Minibinder designs against a bacterial DUF2867 domain-containing protein

A tryptophan on one of the target's helices stood out in this site, a largely aromatic and aliphatic surface bordered by arginines and a lysine. The target was a bacterial DUF2867 domain-containing protein, and the binder was a 64-residue, three-helix miniprotein. Nothing was measured experimentally: all structures and binding effects were computational predictions.

Target sequence: MTSALDRLLPRYQFVERHRIVVRAAPDAAFVAIEAVDLSDSKIAQGFMAVWRILARLFIKNLPERSMRVGDFIPLLREPPRDLVRGLITGTARRSWTADEFAAHTAPGLKLAWGFSVTDLGDGHCRIDTETRVLCCDAKTKRWFNFYWLVIRLPSGLIRLDMLRITKQSVERG

Starting binder: HHHYYAYAFAYNFGPPWIMYLLYLLVKWLKRRRRDEDPEVREALDELEDILDDFMDFMREMLED

Structure prediction before any mutation:
């Protein structure tokens, strides 16, 4: 996991890591990570519902593509071990190679979001998730630093809930 | 792959509406309270500046 993210976003100012152990084979855990549906998280549903209401009420002429906020780039998929997605702001471009993503330095924010599955043996594996954020200019870093302080607790709760749902999915069936 | 986009949003940009609410509150406070302590006014000015930058970012992200 660290090796894949080290290739794609070796430098970063902000990082968040979570992990969970699941009773499943690595292949099953990987499929469950890819299949996780945030509609199953009432915490995430609540936050998304409030966001949709506020975005429509306070941002006039909000594009129909508001669902593209937070769009990510498929950067790496190596089942059953590694999955990495990316986000680049400040551009309308949606298709990036891994090399182009790593080289990009224009003002804005770059994010790499990775999942790694480690076989622990004995029918168990560990899922590690890591998000790296690089702010490419001082203006972005300033407001993101404040944002990070504001959202650390809610963001952590959503990420833990997602991992909990993934665990329940793979262990129940 | 549409659920991946919602997924990334929920994990990485969390509840951005908290920042919107703070933005609205700061604008409201500055409009309604003219005789504030100078230290409070300076703090509100700094926070407004940060929140204006956040709002600029969000508008850019939401537009093509």
């Amino acid at each position: 996991m660290t090796s894949a993210l080290d290739r794609l976003l070796p430098r970063y100012q902000f990082v968040e890591r979570h992990r969970i152990v699941v009773r499943a084979a690595p292949d099953a855990a990987f499929v469950a990570i890819e299949a996780v549906d945030l509609s199953d998280s009432k915490i995430a549903q609540g936050f998304m519902a409030v966001w949709r209401i506020l975005a429509r009420l306070f941002i006039k002429n909000l594009p129909e593509r508001s669902m593209r906020v937070g769009d990510f780039i498929p950067l790496l998929r190596e089942p059953p071990r590694d999955l990495v997605r990316g986000l680049i702001t400040g551009t309308a471009r949606r298709s990036w190679t891994a090399d182009e993503f790593a080289a990009h330095t224009a003002p804005g924010l770059k994010l790499a979001w990775g999942f790694s599955v480690t076989d622990l043996g004995d029918g168990h594996c560990r899922i590690d998730t890591e998000t790296r954020v690089l702010c490419c200019d001082a203006k972005t870093k300033r407001w993101f630093n404040f944002y990070w302080l504001v959202i650390r607790l809610p963001s952590g709760l959503i990420r833990l809930d997602m991992l909990r749902i993934t665990k329940q999915s793979v262990e129940r069936g | 792959h549409h659920h991946y986009y919602a997924y990334a949003f929920a994990y990485n940009f969390g509840p951005p509406w908290i920042m919107y609410l703070l933005y609205l509150l700061v604008k409201w406070l500055k409009r309604r309270r003219r005789d504030e302590d100078p230290e409070v006014r300076e703090a509100l000015d700094e926070l407004e500046d940060i929140l204006d930058d956040f709002m600029d970012f969000m508008r850019e992200m939401l537009e093509d």

In the starting model, the binder's second and third helices met that tryptophan, target W51, and an aromatic patch formed by target W143, F146 and Y147. The first helix reached toward target F72, W113 and R159. Each mutant carried substitutions in the binder and was compared with the running best, initially the starting design.

Mutant 1. In the F9I/D64E variant, binding was predicted to be about as strong as in the running best. Binder F9, in the first helix, had no lasting contact, and isoleucine only grazed target Y147. At the C-terminus, D64 had formed a salt bridge with target R65, whereas the longer glutamate brushed target G90 and T91. The bridge therefore seemed dispensable. Neither substitution was kept.

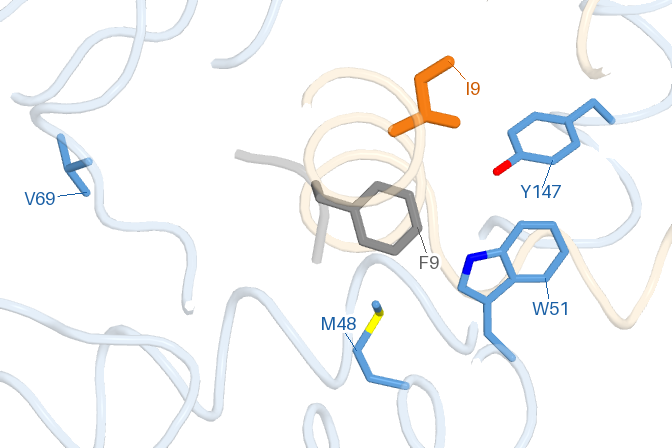
F9I near target M48, W51 and Y147, with the old side chain gray, the new one orange and target residues blue. Dashes in these pictures mark polar contacts in a single prediction; the text goes by what most predictions agree on, which may be fewer bonds.

Mutant 2. The L47M/D64A variant was expected to bind about as well as the running best. Methionine, flexible but similarly hydrophobic, took over the third helix's contact between binder L47 and target F146. Alanine gave up the salt bridge to target R65, again at no evident net cost, while binder Y4 and F9 picked up contacts with target M67 and Y147, respectively. The starting design stayed.

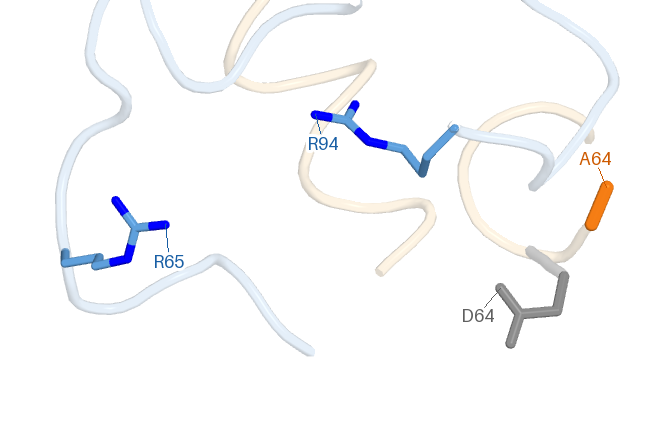
D64A with target R65 and R94.

Mutant 3. The predicted interaction between the target and the N12D/F54K variant suffered. Binder N12, in the first helix, had hydrogen-bonded to target R159, and F54, in the third, had rested against target W143 and Y147. The mutant could not be placed reliably. Aspartate might have paired with the arginine, but both substitutions put charges near hydrophobic surfaces, where shedding water is costly. Either could have been responsible, and both were dropped.

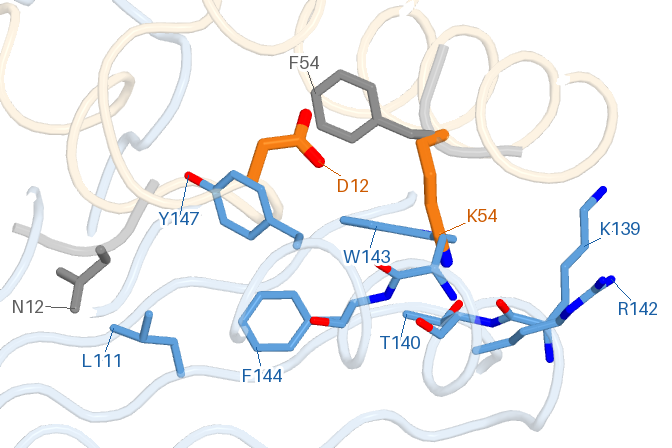
N12D/F54K laid onto the earlier design's pose, with target L111, W143, F144 and Y147.

Mutant 4. With N12I in place, the binder was predicted to outbind the running best. Where asparagine had offered a hydrogen bond to target R159, isoleucine nestled among target F72, L111, W113 and R159, with backbone hydrogen bonds to target S155 and R159. The pose shifted: binder F13 lost its backbone bond to target Y147, while binder Y4 gained one to the backbone of target D71. This lone substitution suggested a pocket better served by a sizeable nonpolar group than by an amide. It became the running best.

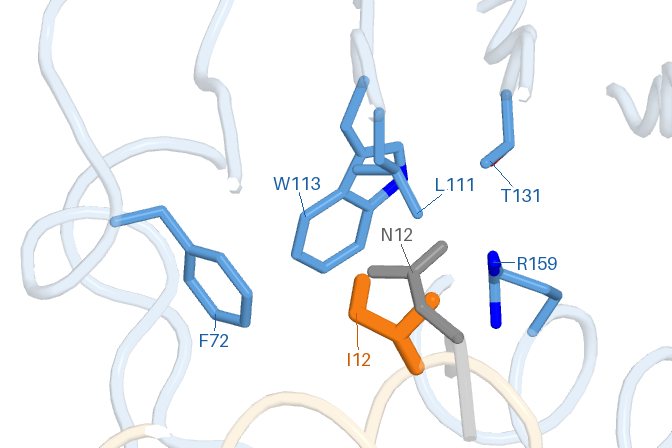
N12I among target F72, L111, W113 and R159.

Mutant 5. For the binder carrying A6D/I50A, the computed association with the target was strongly disfavored relative to the running best. Binder A6, in the first helix, had just reached target W51, and I50, in the third, had lain against target R142, W143 and F146. No dependable pose emerged. A charge beside the tryptophan and a gap over the aromatic patch were both plausible causes. The pair was discarded.

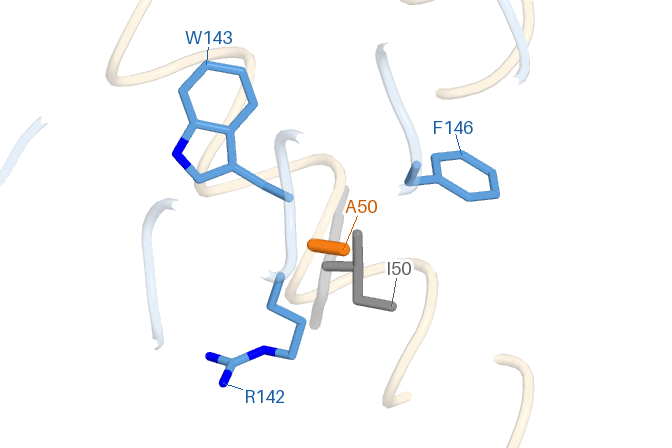
I50A with target R142, W143 and F146.

Mutant 6. In the Y4H/W17F variant, predicted binding was weaker than in the running best. Binder Y4 had touched target M67 and R94 and hydrogen-bonded to the backbone of target D71. Binder W17, in the second helix, had covered target V50, W51 and L54 and bonded to the backbone of target F47. The mutant's placement was uncertain. Both replacement rings were smaller, and phenylalanine lacks tryptophan's hydrogen-bond donor, so either might have loosened the fit. Neither was retained.

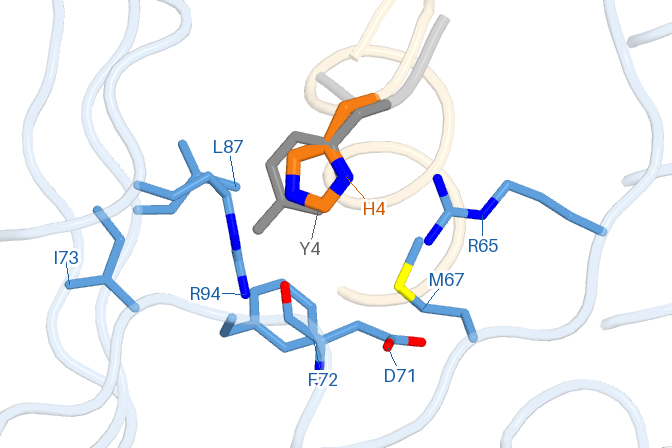
Y4H with target M67, D71 and R94.

Mutant 7. The H3F/Y7E variant was expected to bind about as tightly as the running best. Near the N-terminus, binder H3 had contacted target L62, while phenylalanine only skimmed target P63. Binder Y7 had lain against target M48 and R65 and hydrogen-bonded to the backbone of target P63. Glutamate kept the M48 contact and formed a salt bridge with target R52, perhaps offsetting the lost ring. The running best was unchanged.

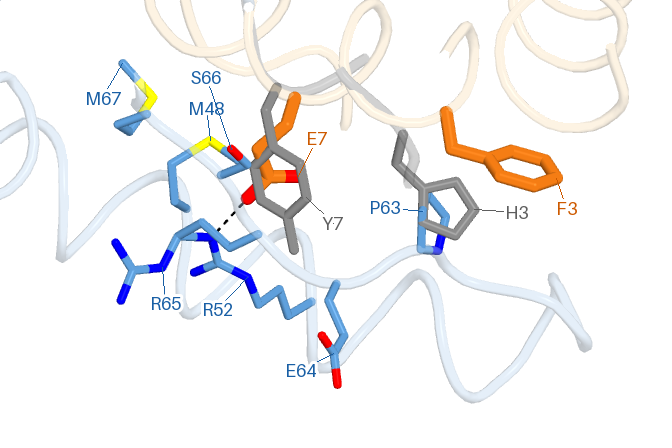
Y7E and H3F with target M48, R52, P63 and R65.

Mutant 8. The modelled interaction between the target and the F13I/P15L variant weakened. Binder F13 had filled a hydrophobic hollow formed by target L109, L111, V133, F144, Y147, W148 and I151, of which isoleucine reached only L111, F144 and Y147. In the following loop, leucine kept the contacts of binder P15 with target F47 and P154 and added I151. An underfilled hollow seemed the likelier cause, although losing proline's rigidity could also have mattered. Both were set aside.

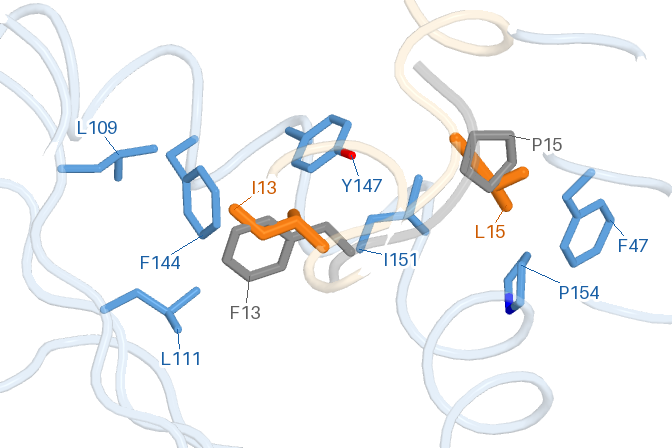
F13I/P15L with target F47, L111, F144, Y147, I151 and P154.

Mutant 9. With A10K/I12M in place, the binder was predicted to underperform the running best by a wide margin. Binder A10, in the first helix, had sat against target M48 and W51, and I12 had occupied the pocket at target F72 and W113. The mutant found no convincing pose. A long, charged lysine probably suited its nonpolar neighbors poorly, but the more flexible methionine could not be excluded as a cause. Neither was carried forward.

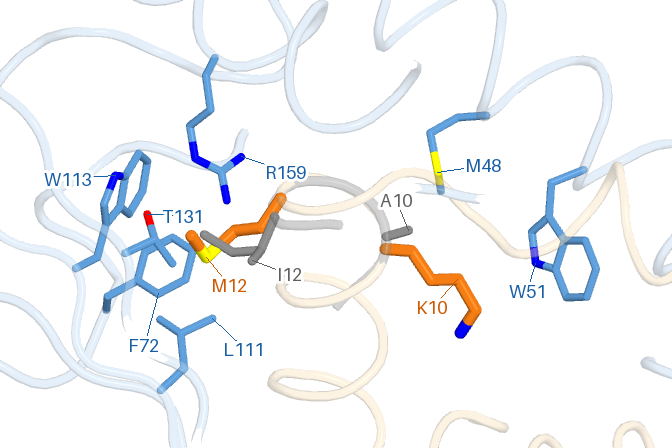
I12M and A10K with target M48, W51, F72 and W113.

Mutant 10. For the binder carrying H3Q/Y4W, the predicted association was on par with the running best. Glutamine retained only a trace of binder H3's contact with target L62. Tryptophan gave up Y4's bond to the backbone of target D71 for one to that of target A92, and lay against target I73, L87, A92 and R94. Neighboring binder Y5 also changed partners. This region apparently accommodated a large aromatic in more than one way, but the pair was not adopted.

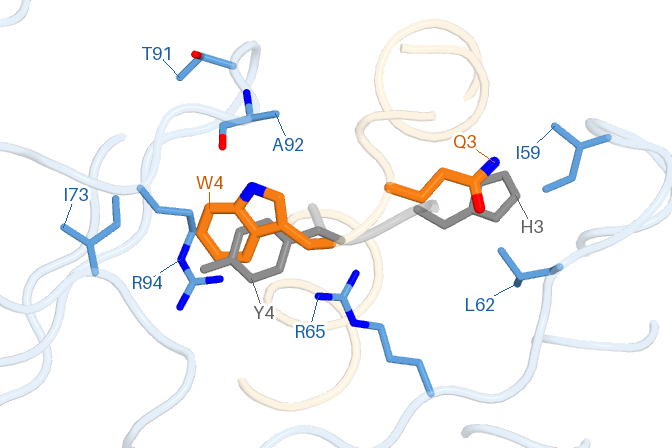
Y4W and H3Q with target L62, I73, A92 and R94.

Mutant 11. In the Y4A/P16R variant, computed binding was far weaker than in the running best. Alanine removed the ring and hydroxyl with which binder Y4 had engaged target M67, D71 and R94. Arginine put a bulky charge at the start of the second helix, where P16 had touched target W51. No trustworthy pose resulted, so the two effects could not be separated. Both were rejected.

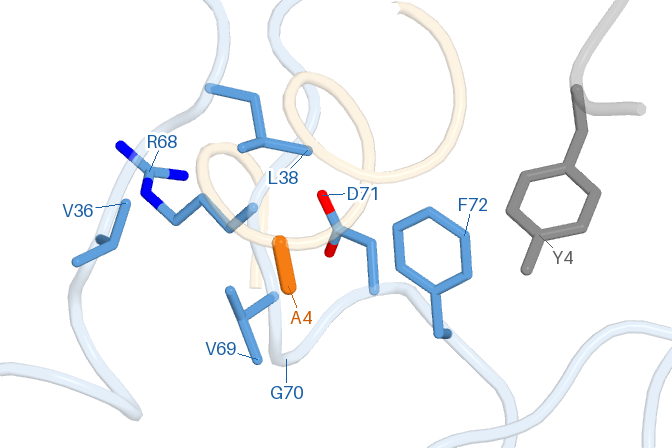
Y4A laid onto the earlier design's pose, with target L38, D71 and F72.

Mutant 12. The A10F/I12F variant was expected to bind about as well as the running best. Binder F10 met target M48 and W51, as alanine had, suggesting room there for a nonpolar ring. Binder F12 kept isoleucine's pocket contacts and reached target T131, retaining the backbone bond to target R159 but not the one to S155. The extra bulk brought no net gain, and the running best stood.

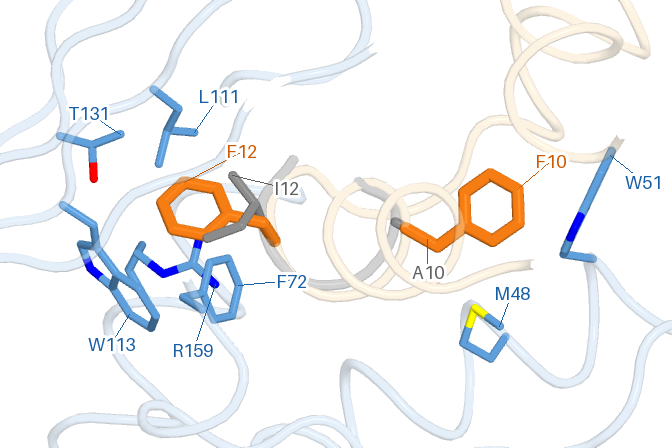
I12F and A10F with target M48, W51, F72, W113 and T131.

Mutant 13. The predicted interaction between the target and the D53S/D64L variant benefited. In the third helix, serine preserved binder D53's contacts with target K139 and W143. Terminal D64 had by then no stable partner, whereas leucine settled against target G90 and T91. That added nonpolar contact, which glutamate and alanine had not secured earlier, may have helped, as may removing a charge beside target W143. The pair entered the running best together.

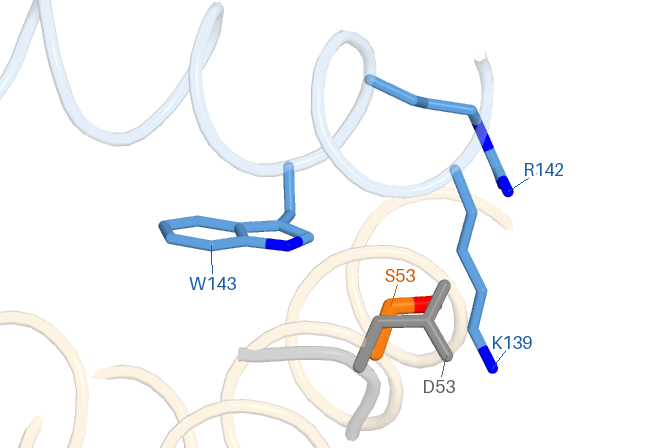
D53S with target K139, R142 and W143.

Mutant 14. With L25Y/S53G in place, the binder was predicted to underperform the running best. Neither leucine nor tyrosine at position 25, in the second helix, held a contact with the target. Glycine lost binder S53's contact with target K139 and hardly reached W143. It also tends to destabilize helices, making it the more obvious suspect, though an indirect effect of the tyrosine remained possible. Both were dropped.

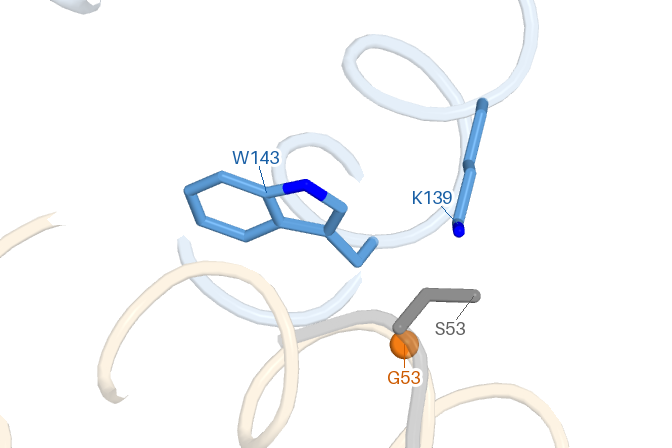
S53G with target K139 and W143.

Mutant 15. For the binder carrying P16N/D49S, the modelled association was favored over the running best. Asparagine exchanged binder P16's contact with target W51 for a hydrogen bond to target Y147, whose hydroxyl offers a polar partner within the aromatic patch. In the third helix, serine replaced D49's salt bridge to target R142 with a hydrogen bond. The bond to Y147 was a plausible source of the gain, but neither substitution was tested alone. Both were carried forward.

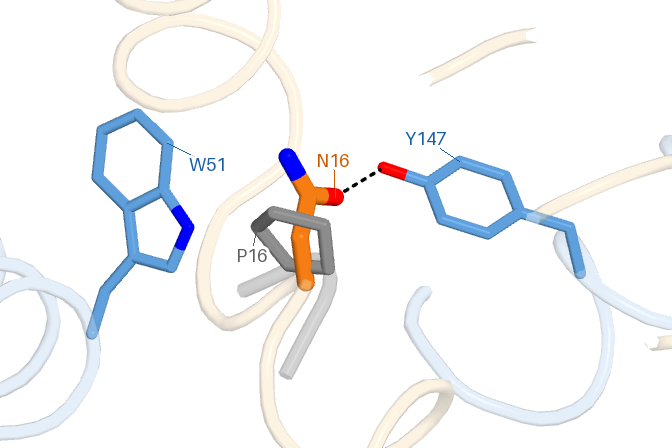
P16N with target W51 and Y147.

Mutant 16. In the I12V variant, predicted binding was far weaker than in the running best. Valine, one carbon shorter than isoleucine, still touched target F72 and W113 but lost target L111 and the backbone bond to target R159. The pose shifted, and binder Y4 and Y5 lost their bonds to the backbones of target D71 and T91, respectively. Adequate filling of this pocket apparently positioned the whole first helix. Isoleucine stayed.

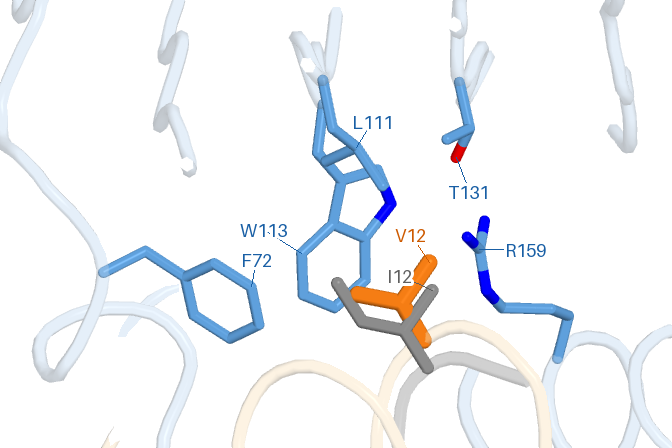
I12V among target F72, L111, W113 and R159.

Mutant 17. The L22I/E36L variant was expected to bind more tightly than the running best. In the second helix, isoleucine kept binder L22's contact with target F146 and added V150, perhaps because its branching fitted that nonpolar surface better. Loop position 36 stayed out of contact with either side chain, so the interface did not explain any contribution from it. Farther away, binder Y5 gained a bond to the backbone of target I88. This mutant became the running best.

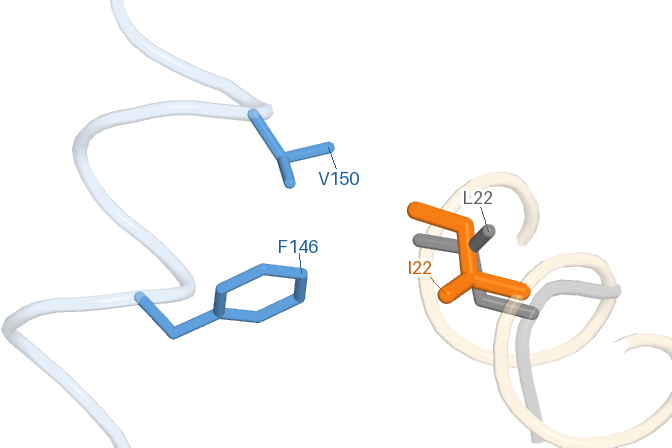
L22I with target F146 and V150.

Mutant 18. The predicted interaction between the target and the Y7F/S49D variant was essentially unaffected. Lacking a hydroxyl, binder F7 lost tyrosine's bond to the backbone of target P63. It stayed against target M48 and R65 and traded target W51 for L62. The restored aspartate made only marginal contact with target R142, in place of serine's hydrogen bond. Neither hydrogen bond seemed essential, and the running best was retained.

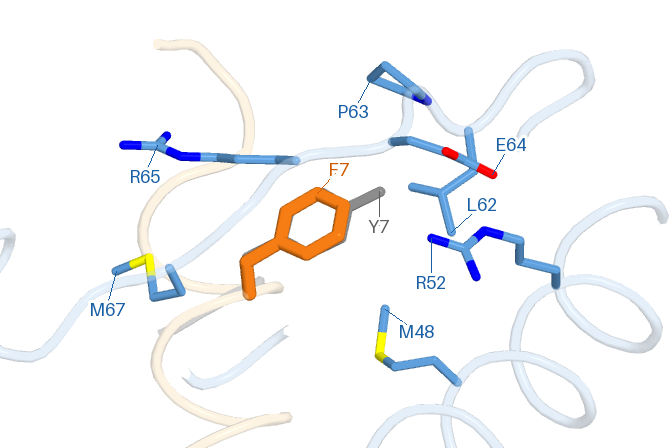
Y7F with target M48, L62, P63 and R65.

The best design overall was mutant 17, which carried N12I/P16N/L22I/E36L/D49S/D53S/D64L relative to the start. It was predicted to bind far better than the starting design, and its interface was modelled with confidence.

Final binder: HHHYYAYAFAYIFGPNWIMYLIYLLVKWLKRRRRDLDPEVREALDELESILDSFMDFMREMLEL

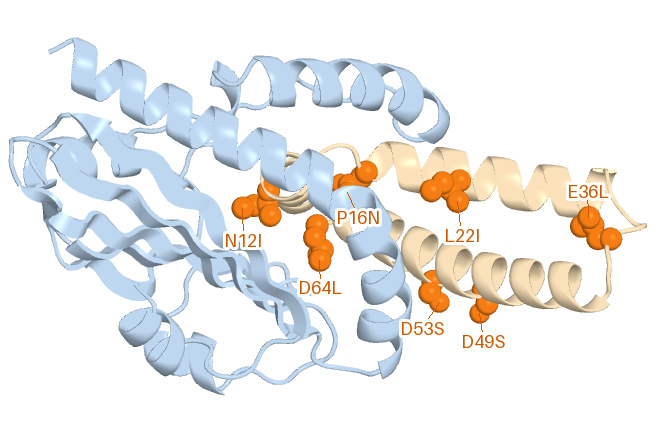
The final complex, with the target pale blue, the binder pale orange and side chains that differ from the start as orange spheres.

The predictions favored, above all, a well-filled hydrophobic pocket at target F72, L111 and W113. Isoleucine at binder position 12 gave the clearest gain, phenylalanine was tolerated alongside A10F, and valine appeared too small. Mostly paired substitutions also pointed toward large aromatics at binder positions 4, 13 and 17, the last facing target W51. Over target W143, F146, Y147 and V150, the favored designs presented hydrophobic side chains at binder positions 22, 47, 50 and 54. They also gained an asparagine at position 16 bonded to target Y147, a serine at 53 and a leucine at 64. Positions 3 and 7 were permissive, and salt bridges from positions 49 and 64 seemed optional.

The changes to avoid, on these predictions, were smaller side chains at binder positions 4, 12, 13, 17 and 50, glycine at 53, and charges at 6, 10, 12, 16 and 54, close to the target's nonpolar surfaces. Of these warnings, only the one against valine at position 12 rested on a substitution tested alone.